Mutating a nanobody against a bacterial CarD-like protein

The target is a CarD-like/TRCF RNAP-interacting domain-containing protein: MFHIGEKIIYPAHGIGIIDRIEEKIMIGRKESFYIIKIVENGATIMTPMDNADKVGLRGIASKKDVNKVLKIIRKVVPINLNENWNRRQKGYFNKIKTGSLFEIAEVYRDLCLLETEKGLSFGERKMLENARNLIICEIAEAKGIKLEKAERLVKKSLN

The starting nanobody, numbered sequentially along the chain: QVQLQESGGGSVQAGGSLRLSCVASGSISSFFQGDWYRQAPGKQRELVAGIDSKGAPSYGDFVKGRFTISRDNAKNTVYLQMDSLKPEDTAVYYCAAYGQDGELSLLLYWGHGTQVTVSS

Structure prediction before any mutation:
């Protein structure tokens, strides 16, 4: 259960704040909702409280988890060149949708490597930018540091 | 980005009528549900009326048959016809619209509000 004022991660959308808990009658049924404000773009999302786990809502990563993320980004993993491009793109998309910072870190690492070896399509570049932004924003929040410093930590890990 | 714009507010004598409109613009194909809320000075925001994707309306108890909500999906517009207005209906009226965010959540959009003033 999340509390009012708590910062959380909403999968694919990034950092949100629990603005309030509200009962509403929707489609003839009374439900309790988290009213969530997404920090980056100001969007308001209403999530039925019973759906919070299915959506994958979670707290901000611990500093320990951030260290694991940086280790994942640093790890040298070969790209499977035999894998179908469409299958690979779907796999990356699905990993980002889980909201797992570890899986997003794997996508980010893989796309960075693919960029240096083959270059990226427009869609791959958009996905790279999305994964990068999700990682940097959460690291900054988890460590209580500015975005610029979090960005430097992430770039340092790629080298 | 989706924006909601209310219109049709203004001043009217008690017993009069107003028709509020809420037009959605931007990248939205249809609303799952549209609501009208109101907030008088010093009071909590309260639900006036709602209309779902099937066109089924609901109303707050204080409405007592005086207001009618409707929608025009082709224009992405929700309407609130307000008849037999009373001074206690004086408030800022807000449109709220609910879009889907996947299967499990809703995106909530708010308009900026339109003032309704009813003189005795």
């Amino acid at each position: 259960m999340f509390h009012i004022g708590e910062k959380i991660i909403y999968p694919a959308h990034g950092i949100g704040i629990i603005d309030r808990i509200e009962e509403k009658i929707m489609i003839g049924r009374k439900e309790s909702f988290y009213i969530i404000k997404i920090v980056e773009n100001g969007a308001t999302i209403m999530t039925p409280m019973d759906n919070a786990d299915k959506v994958g809502l979670r707290g901000i990563a611990s500093k320990k988890d951030v260290n694991k993320v940086l280790k994942i980004i640093r790890k040298v993993v070969p790209i499977n060149l035999n894998e179908n491009w469409n299958r690979r793109q779907k796999g990356y998309f699905n990993k980002i949708k889980t909201g797992s910072l570890f899986e997003i870190a794997e996508v980010y690492r893989d796309l960075c490597l693919l960029e240096t070896e083959k270059g990226l399509s427009f869609g791959e570049r958009k996905m790279l930018e999305n994964a990068r932004n999700l990682i940097i924003c959460e690291i900054a929040e988890a460590k209580g540091i500015k975005l610029e410093k979090a960005e430097r930590l992430v770039k340092k890990s790629l080298n | 980005q989706v924006q909601l714009q209310e219109s049709g507010g203004g001043s009217v004598q008690a017993g009069g009528s107003l028709r509020l409109s809420c037009v959605a613009s931007g990248s939205i194909s249809s609303f799952f549900q549209g609501d009208w809320y109101r907030q008088a000075p010093g009071k909590q925001r309260e639900l006036v009326a709602g209309i779902d994707s099937k066109g089924a309306p609901s109303y707050g108890d204080f409405v007592k048959g005086r207001f009618t909500i409707s929608r025009d999906n082709a224009k992405n517009t929700v309407y609130l016809q307000m008849d037999s207005l009373k001074p206690e209906d004086t408030a800022v009226y807000y449109c709220a619209a609910y879009g889907q965010d996947g299967e499990l959540s809703l995106l909530l959009y708010w308009g900026h509000g339109t003032q309704v003033t009813v003189s005795s």

The site centres on the target's strand from Ala43 to Pro48, which pairs with the binder's CDR3 backbone. On one side lie the target's Arg20, Glu22 and Lys24 and a hydrophobic stretch of Ile25, Met26 and Ile27. Its Tyr10, His13, Asn51, Lys54 and Val55 meet other parts of CDR3. All structures and binding effects here are computed, not measured. Mutations are always in the binder, and the starting design is the first running best.

Variant 1 is L104V+L108N, both in CDR3. Leu104 packs against the target's Asn51, Lys54 and Val55, while Leu108 pairs backbones with its Thr44 and rests on Thr44 and Met46. Under L104V+L108N, predicted affinity drops steeply. No reliable pose emerges. Both shorter reach and lost hydrophobic contact could contribute, but the two mutations can't be separated.

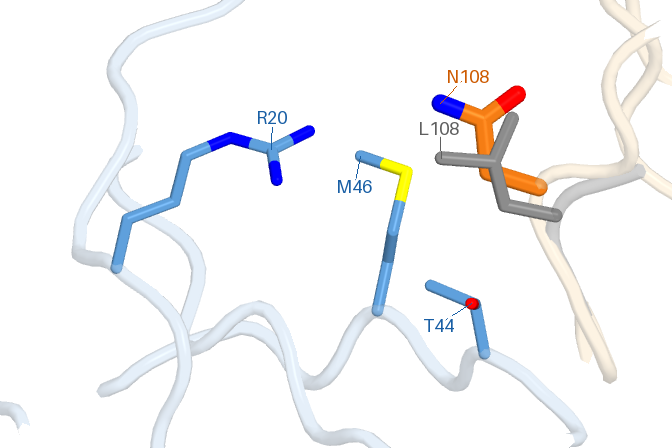
L108N laid onto the earlier pose near target Arg20, Thr44 and Met46, with the old side chain gray, the new one orange and the target's residues blue. Each close-up shows one of several predicted models, with close polar atoms joined by dashes; the description keeps to bonds found in a majority of the models.

Variant 2 is L108H, changing only the leucine that lies on the target's Thr44 and Met46. The computed call is much worse, again without a trustworthy pose. A rigid, polar ring may fit poorly beside the paired strands.

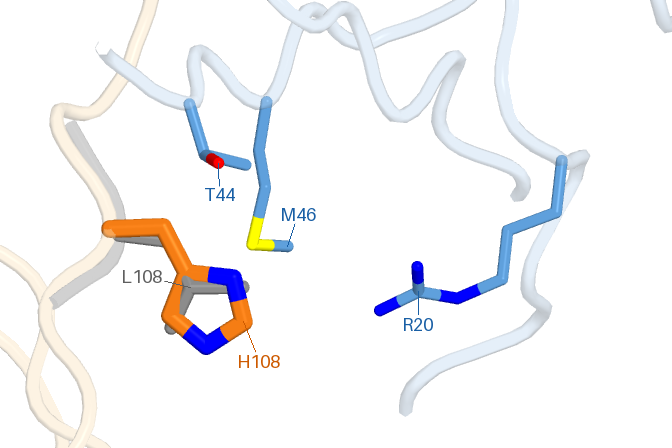
L108H with target Arg20, Thr44 and Met46.

Variant 3 is Q33F+S105T. Gln33 in CDR1 touches the target's Met26, and Ser105 in CDR3 hydrogen-bonds to its Tyr10 and Thr47. The prediction is a large regression from the running best, with no dependable placement. Threonine keeps the hydroxyl but its methyl might crowd it, and the phenyl ring could equally be responsible.

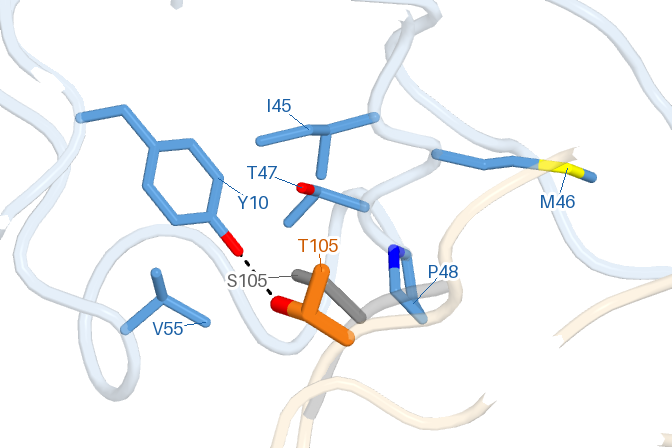
S105T with target Tyr10, Ile45, Met46, Thr47, Pro48 and Val55.

Variant 4 is L108E, putting a carboxylate on the leucine's spot over target Thr44 and Met46. With it, the target is expected to be held more tightly, so it becomes the running best. Glu108 retains the backbone pairing and packing, and adds salt bridges to the target's Arg20 and Lys24. These probably outweigh the like charge of nearby target Glu22 and a few contacts lost elsewhere in CDR3. The binder's Gln33 also gains a hydrogen bond to the backbone of target Ile27.

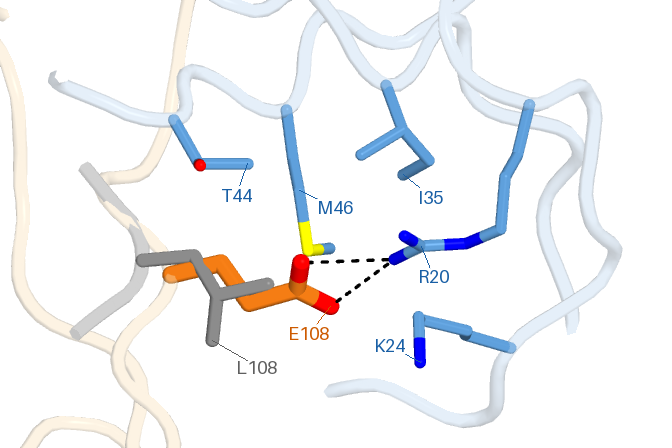
L108E with target Arg20, Lys24, Ile35, Thr44 and Met46.

Variant 5 is L104T+E108F. Leu104 sits against the target's Asn51, Lys54 and Val55, and Glu108 bridges to its Arg20 and Lys24. The predicted binding outlook is strongly negative, and the pose becomes uncertain. Phenylalanine cannot form those salt bridges, though the threonine may share the blame.

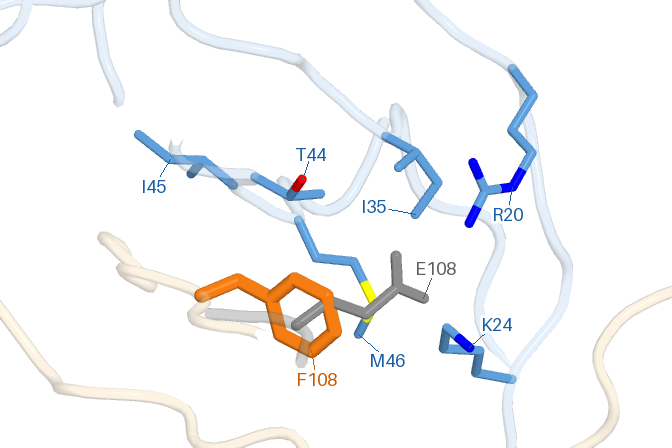
E108F with target Arg20, Lys24, Ile35, Thr44, Ile45 and Met46.

Variant 6 is L104T alone. Besides its packing, Leu104 has a backbone hydrogen bond to the target's Asn51. The verdict is reduced predicted binding. Thr104 touches only Asn51, losing that bond and the contacts with target Lys54 and Val55, so it is probably too short. The drop is milder than in variant 5, suggesting that E108F does additional harm there.

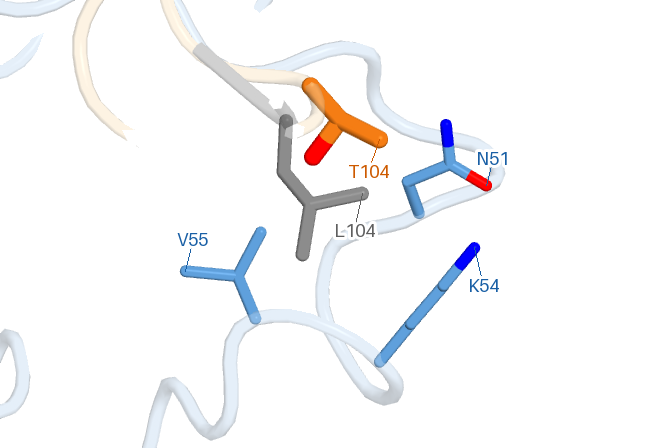
L104T with target Asn51, Lys54 and Val55.

Variant 7 is D52Y+L106Y. Asp52 in CDR2 touches the target's Ile27, while Leu106 in CDR3 packs on its Met26 and Met46 and pairs backbones with Met46. Under this pair, modelled affinity rises, and both mutations carry forward. Tyr52 covers target Ile27 and Gly28. Tyr106 keeps the backbone pairing and lies against target Met26, Ile27 and Phe33. Broader coverage of this hydrophobic patch is a plausible reason, but neither tyrosine can be credited alone.

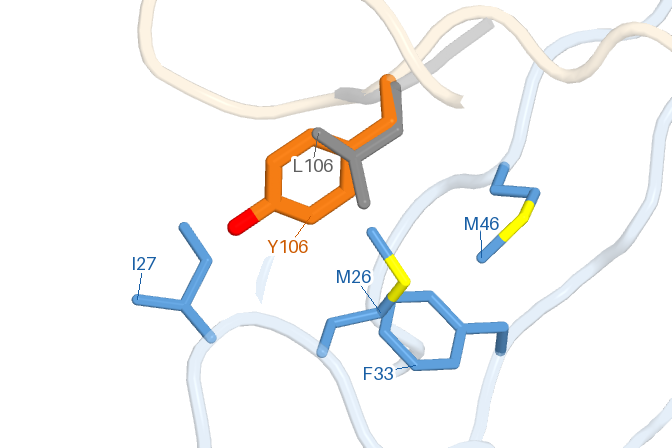
L106Y with target Met26, Ile27, Phe33 and Met46.

Variant 8 is Y52L, replacing the ring that lies on target Ile27 and Gly28. The computed call is no real difference, and Tyr52 stays. Leucine loses Gly28 but still reaches Ile27, so a nonpolar contact seems sufficient without an aromatic ring.

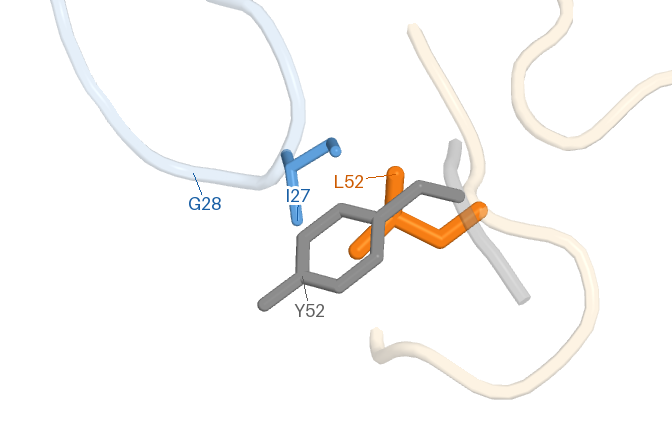
Y52L with target Ile27 and Gly28.

Variant 9 is Y98V in CDR3. Tyr98 hydrogen-bonds to the target's Lys24 and packs against its Met26 and Met46. Against the running best, this is a severe predicted regression, with no convincing pose. Valine is hydrophobic, but lacks the hydroxyl and probably the reach to serve all three partners.

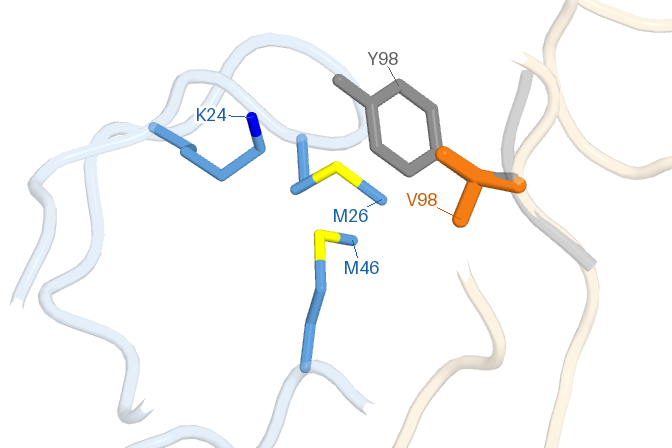
Y98V with target Lys24, Met26 and Met46.

Variant 10 is Y52S+Y106G. The two tyrosines together cover the target's Met26, Ile27, Gly28 and Phe33. Should both go, the target is expected to be held far more weakly. The binder shifts to a different pose, where Ser52 has no consistent contact and Gly106 only grazes target Phe93. Stripping the hydrophobic cover likely matters, and glycine may also loosen the paired strand.

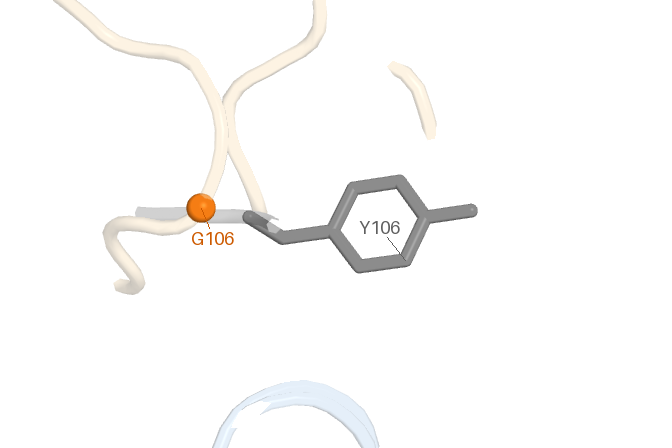
Y106G, with the old binder laid onto the new pose and no target residue close enough to draw.

Variant 11 is Y98E, returning to the tyrosine that contacts target Lys24, Met26 and Met46. The modelled outlook is very unfavorable, with no reliable placement. Glutamate could in principle pair with the lysine, but it brings charge beside two methionines. Taken with valine, this suggests that the position needs the ring's size and shape.

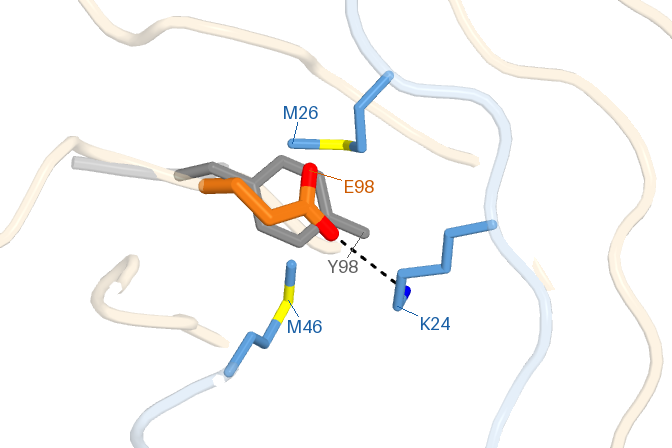
Y98E with target Lys24, Met26 and Met46.

Variant 12 is S58H in CDR2, where the serine has no lasting contact with the target. The verdict is improved predicted binding, making this the running best. His58 reaches the target's Ile25, probably helping by extending the interface along the hydrophobic stretch.

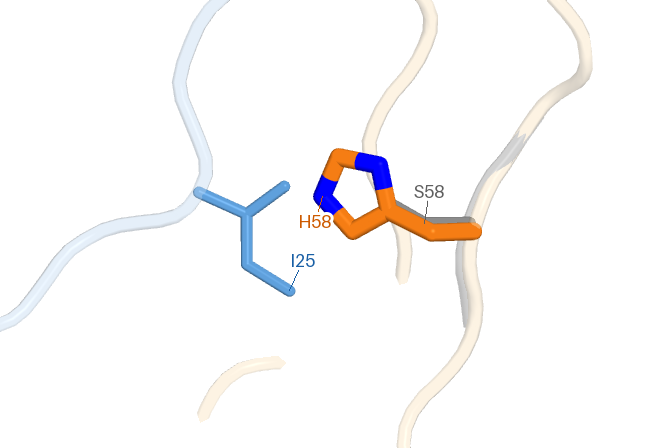
S58H with target Ile25.

Variant 13 is F32P+Y52W. Phe32 in CDR1 packs on the target's Met26 and Ile27, and Tyr52 on Ile27. Under these mutations, computed affinity hardly moves, and neither is kept. Pro32 only brushes Ile27, while Trp52 keeps the tyrosine's contact. Either Phe32 contributes little or the larger tryptophan offsets its loss.

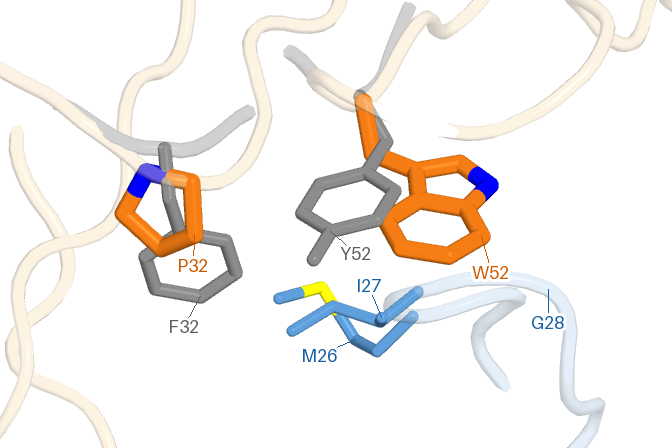
F32P+Y52W with target Met26, Ile27 and Gly28.

Variant 14 is F32A+Y106W. Phe32 touches target Met26 and Ile27, and Tyr106 now contacts both of those plus Phe33 and Met46. The predicted call is about even, so the running best stands. Ala32 loses contact, while Trp106 preserves the tyrosine's packing and backbone pairing. Phe32 again looks dispensable, although compensation by tryptophan remains possible.

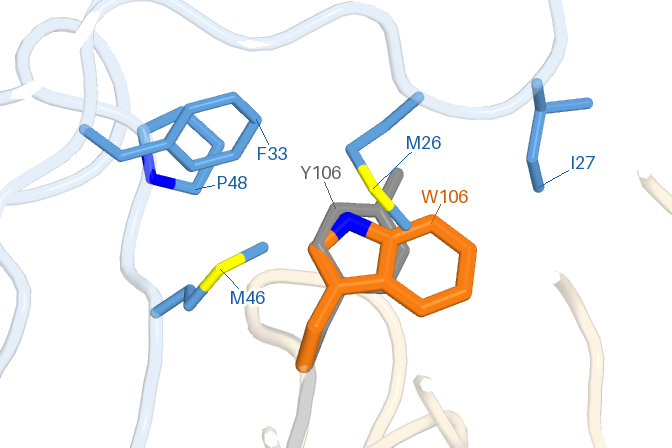
Y106W with target Met26, Ile27, Phe33, Met46 and Pro48.

Variant 15 is D101E+L104Y, both in CDR3. Asp101 by now only skims the target's Tyr10, His13 and Ile45, while Leu104 packs on its Asn51, Lys54 and Val55. The prediction is an improvement on the running best, and both are adopted. Glu101 hydrogen-bonds to target His13 and packs on Ile45. Tyr104 keeps the leucine's three partners, though not its backbone hydrogen bond. Longer reach at either position could explain the gain.

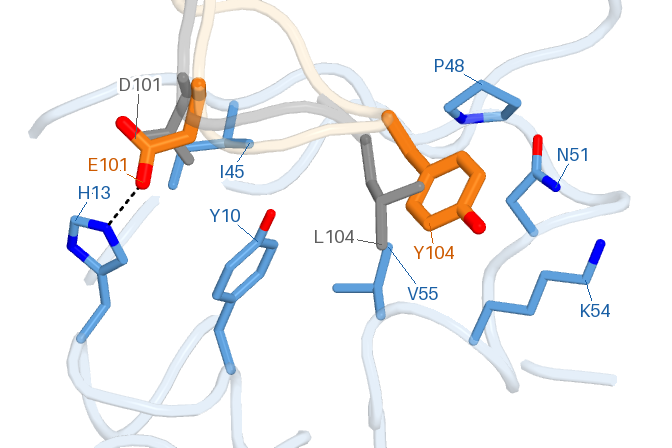
D101E+L104Y with target Tyr10, His13, Ile45, Pro48, Asn51, Lys54 and Val55.

Variant 16 is H58L+E101L. His58 rests on target Ile25, and Glu101 contacts target His13 and Ile45. With these swaps, the target is expected to be held more weakly, so they are dropped. Leu58 still packs on Ile25, and Leu101 packs on target Tyr10 and Ile45 but cannot hydrogen-bond to His13. That lost bond is the likelier cause, though neither mutation is tested alone.

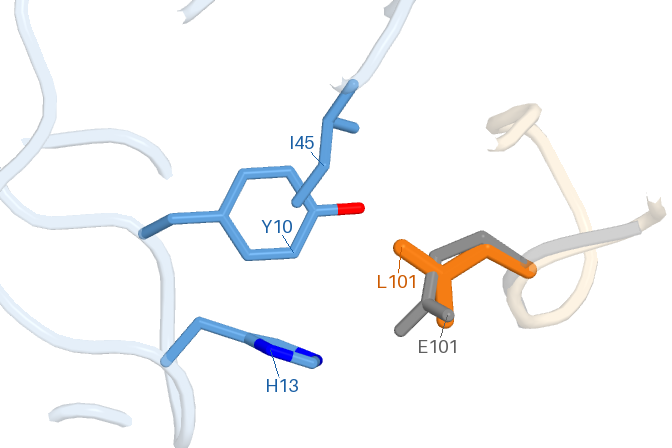
E101L with target Tyr10, His13 and Ile45.

The overall best is variant 15, carrying D52Y+S58H+D101E+L104Y+Y106Y's parent change L106Y+L108E, six mutations in all. It is predicted to bind far better than the start, with a confidently modelled interface: QVQLQESGGGSVQAGGSLRLSCVASGSISSFFQGDWYRQAPGKQRELVAGIYSKGAPHYGDFVKGRFTISRDNAKNTVYLQMDSLKPEDTAVYYCAAYGQEGEYSYLEYWGHGTQVTVSS

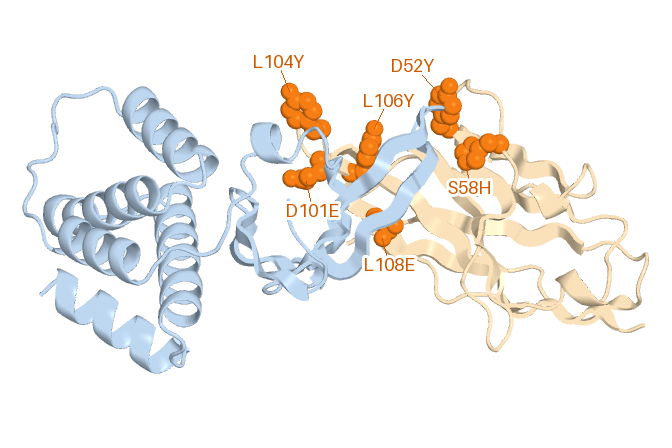
The final complex, with the target pale blue, the binder pale orange and side chains that differ from the start as orange spheres.

For this target, the predictions favor a CDR3 whose positions 106 and 108 pair backbones with the target's Met46 and Thr44. Around that pairing, they favor glutamate at 108 facing target Arg20 and Lys24, tyrosine at 98 spanning target Lys24, Met26 and Met46, and a large aromatic at 106 on the hydrophobic patch. Binder position 104 seems to need enough length to reach target Lys54 and Val55, and 101 a polar group that reaches target His13. Histidine at 58 adds contact with target Ile25, while tyrosine, leucine and tryptophan all appear workable at 52, and 32 looks tolerant.

The predictions argue against histidine or phenylalanine at 108, valine or glutamate at 98, threonine at 104, and shrinking 52 and 106 together. The binder's Gln33 and Ser105 both make hydrogen bonds and fare badly when changed as a pair, so keeping them is the safer choice.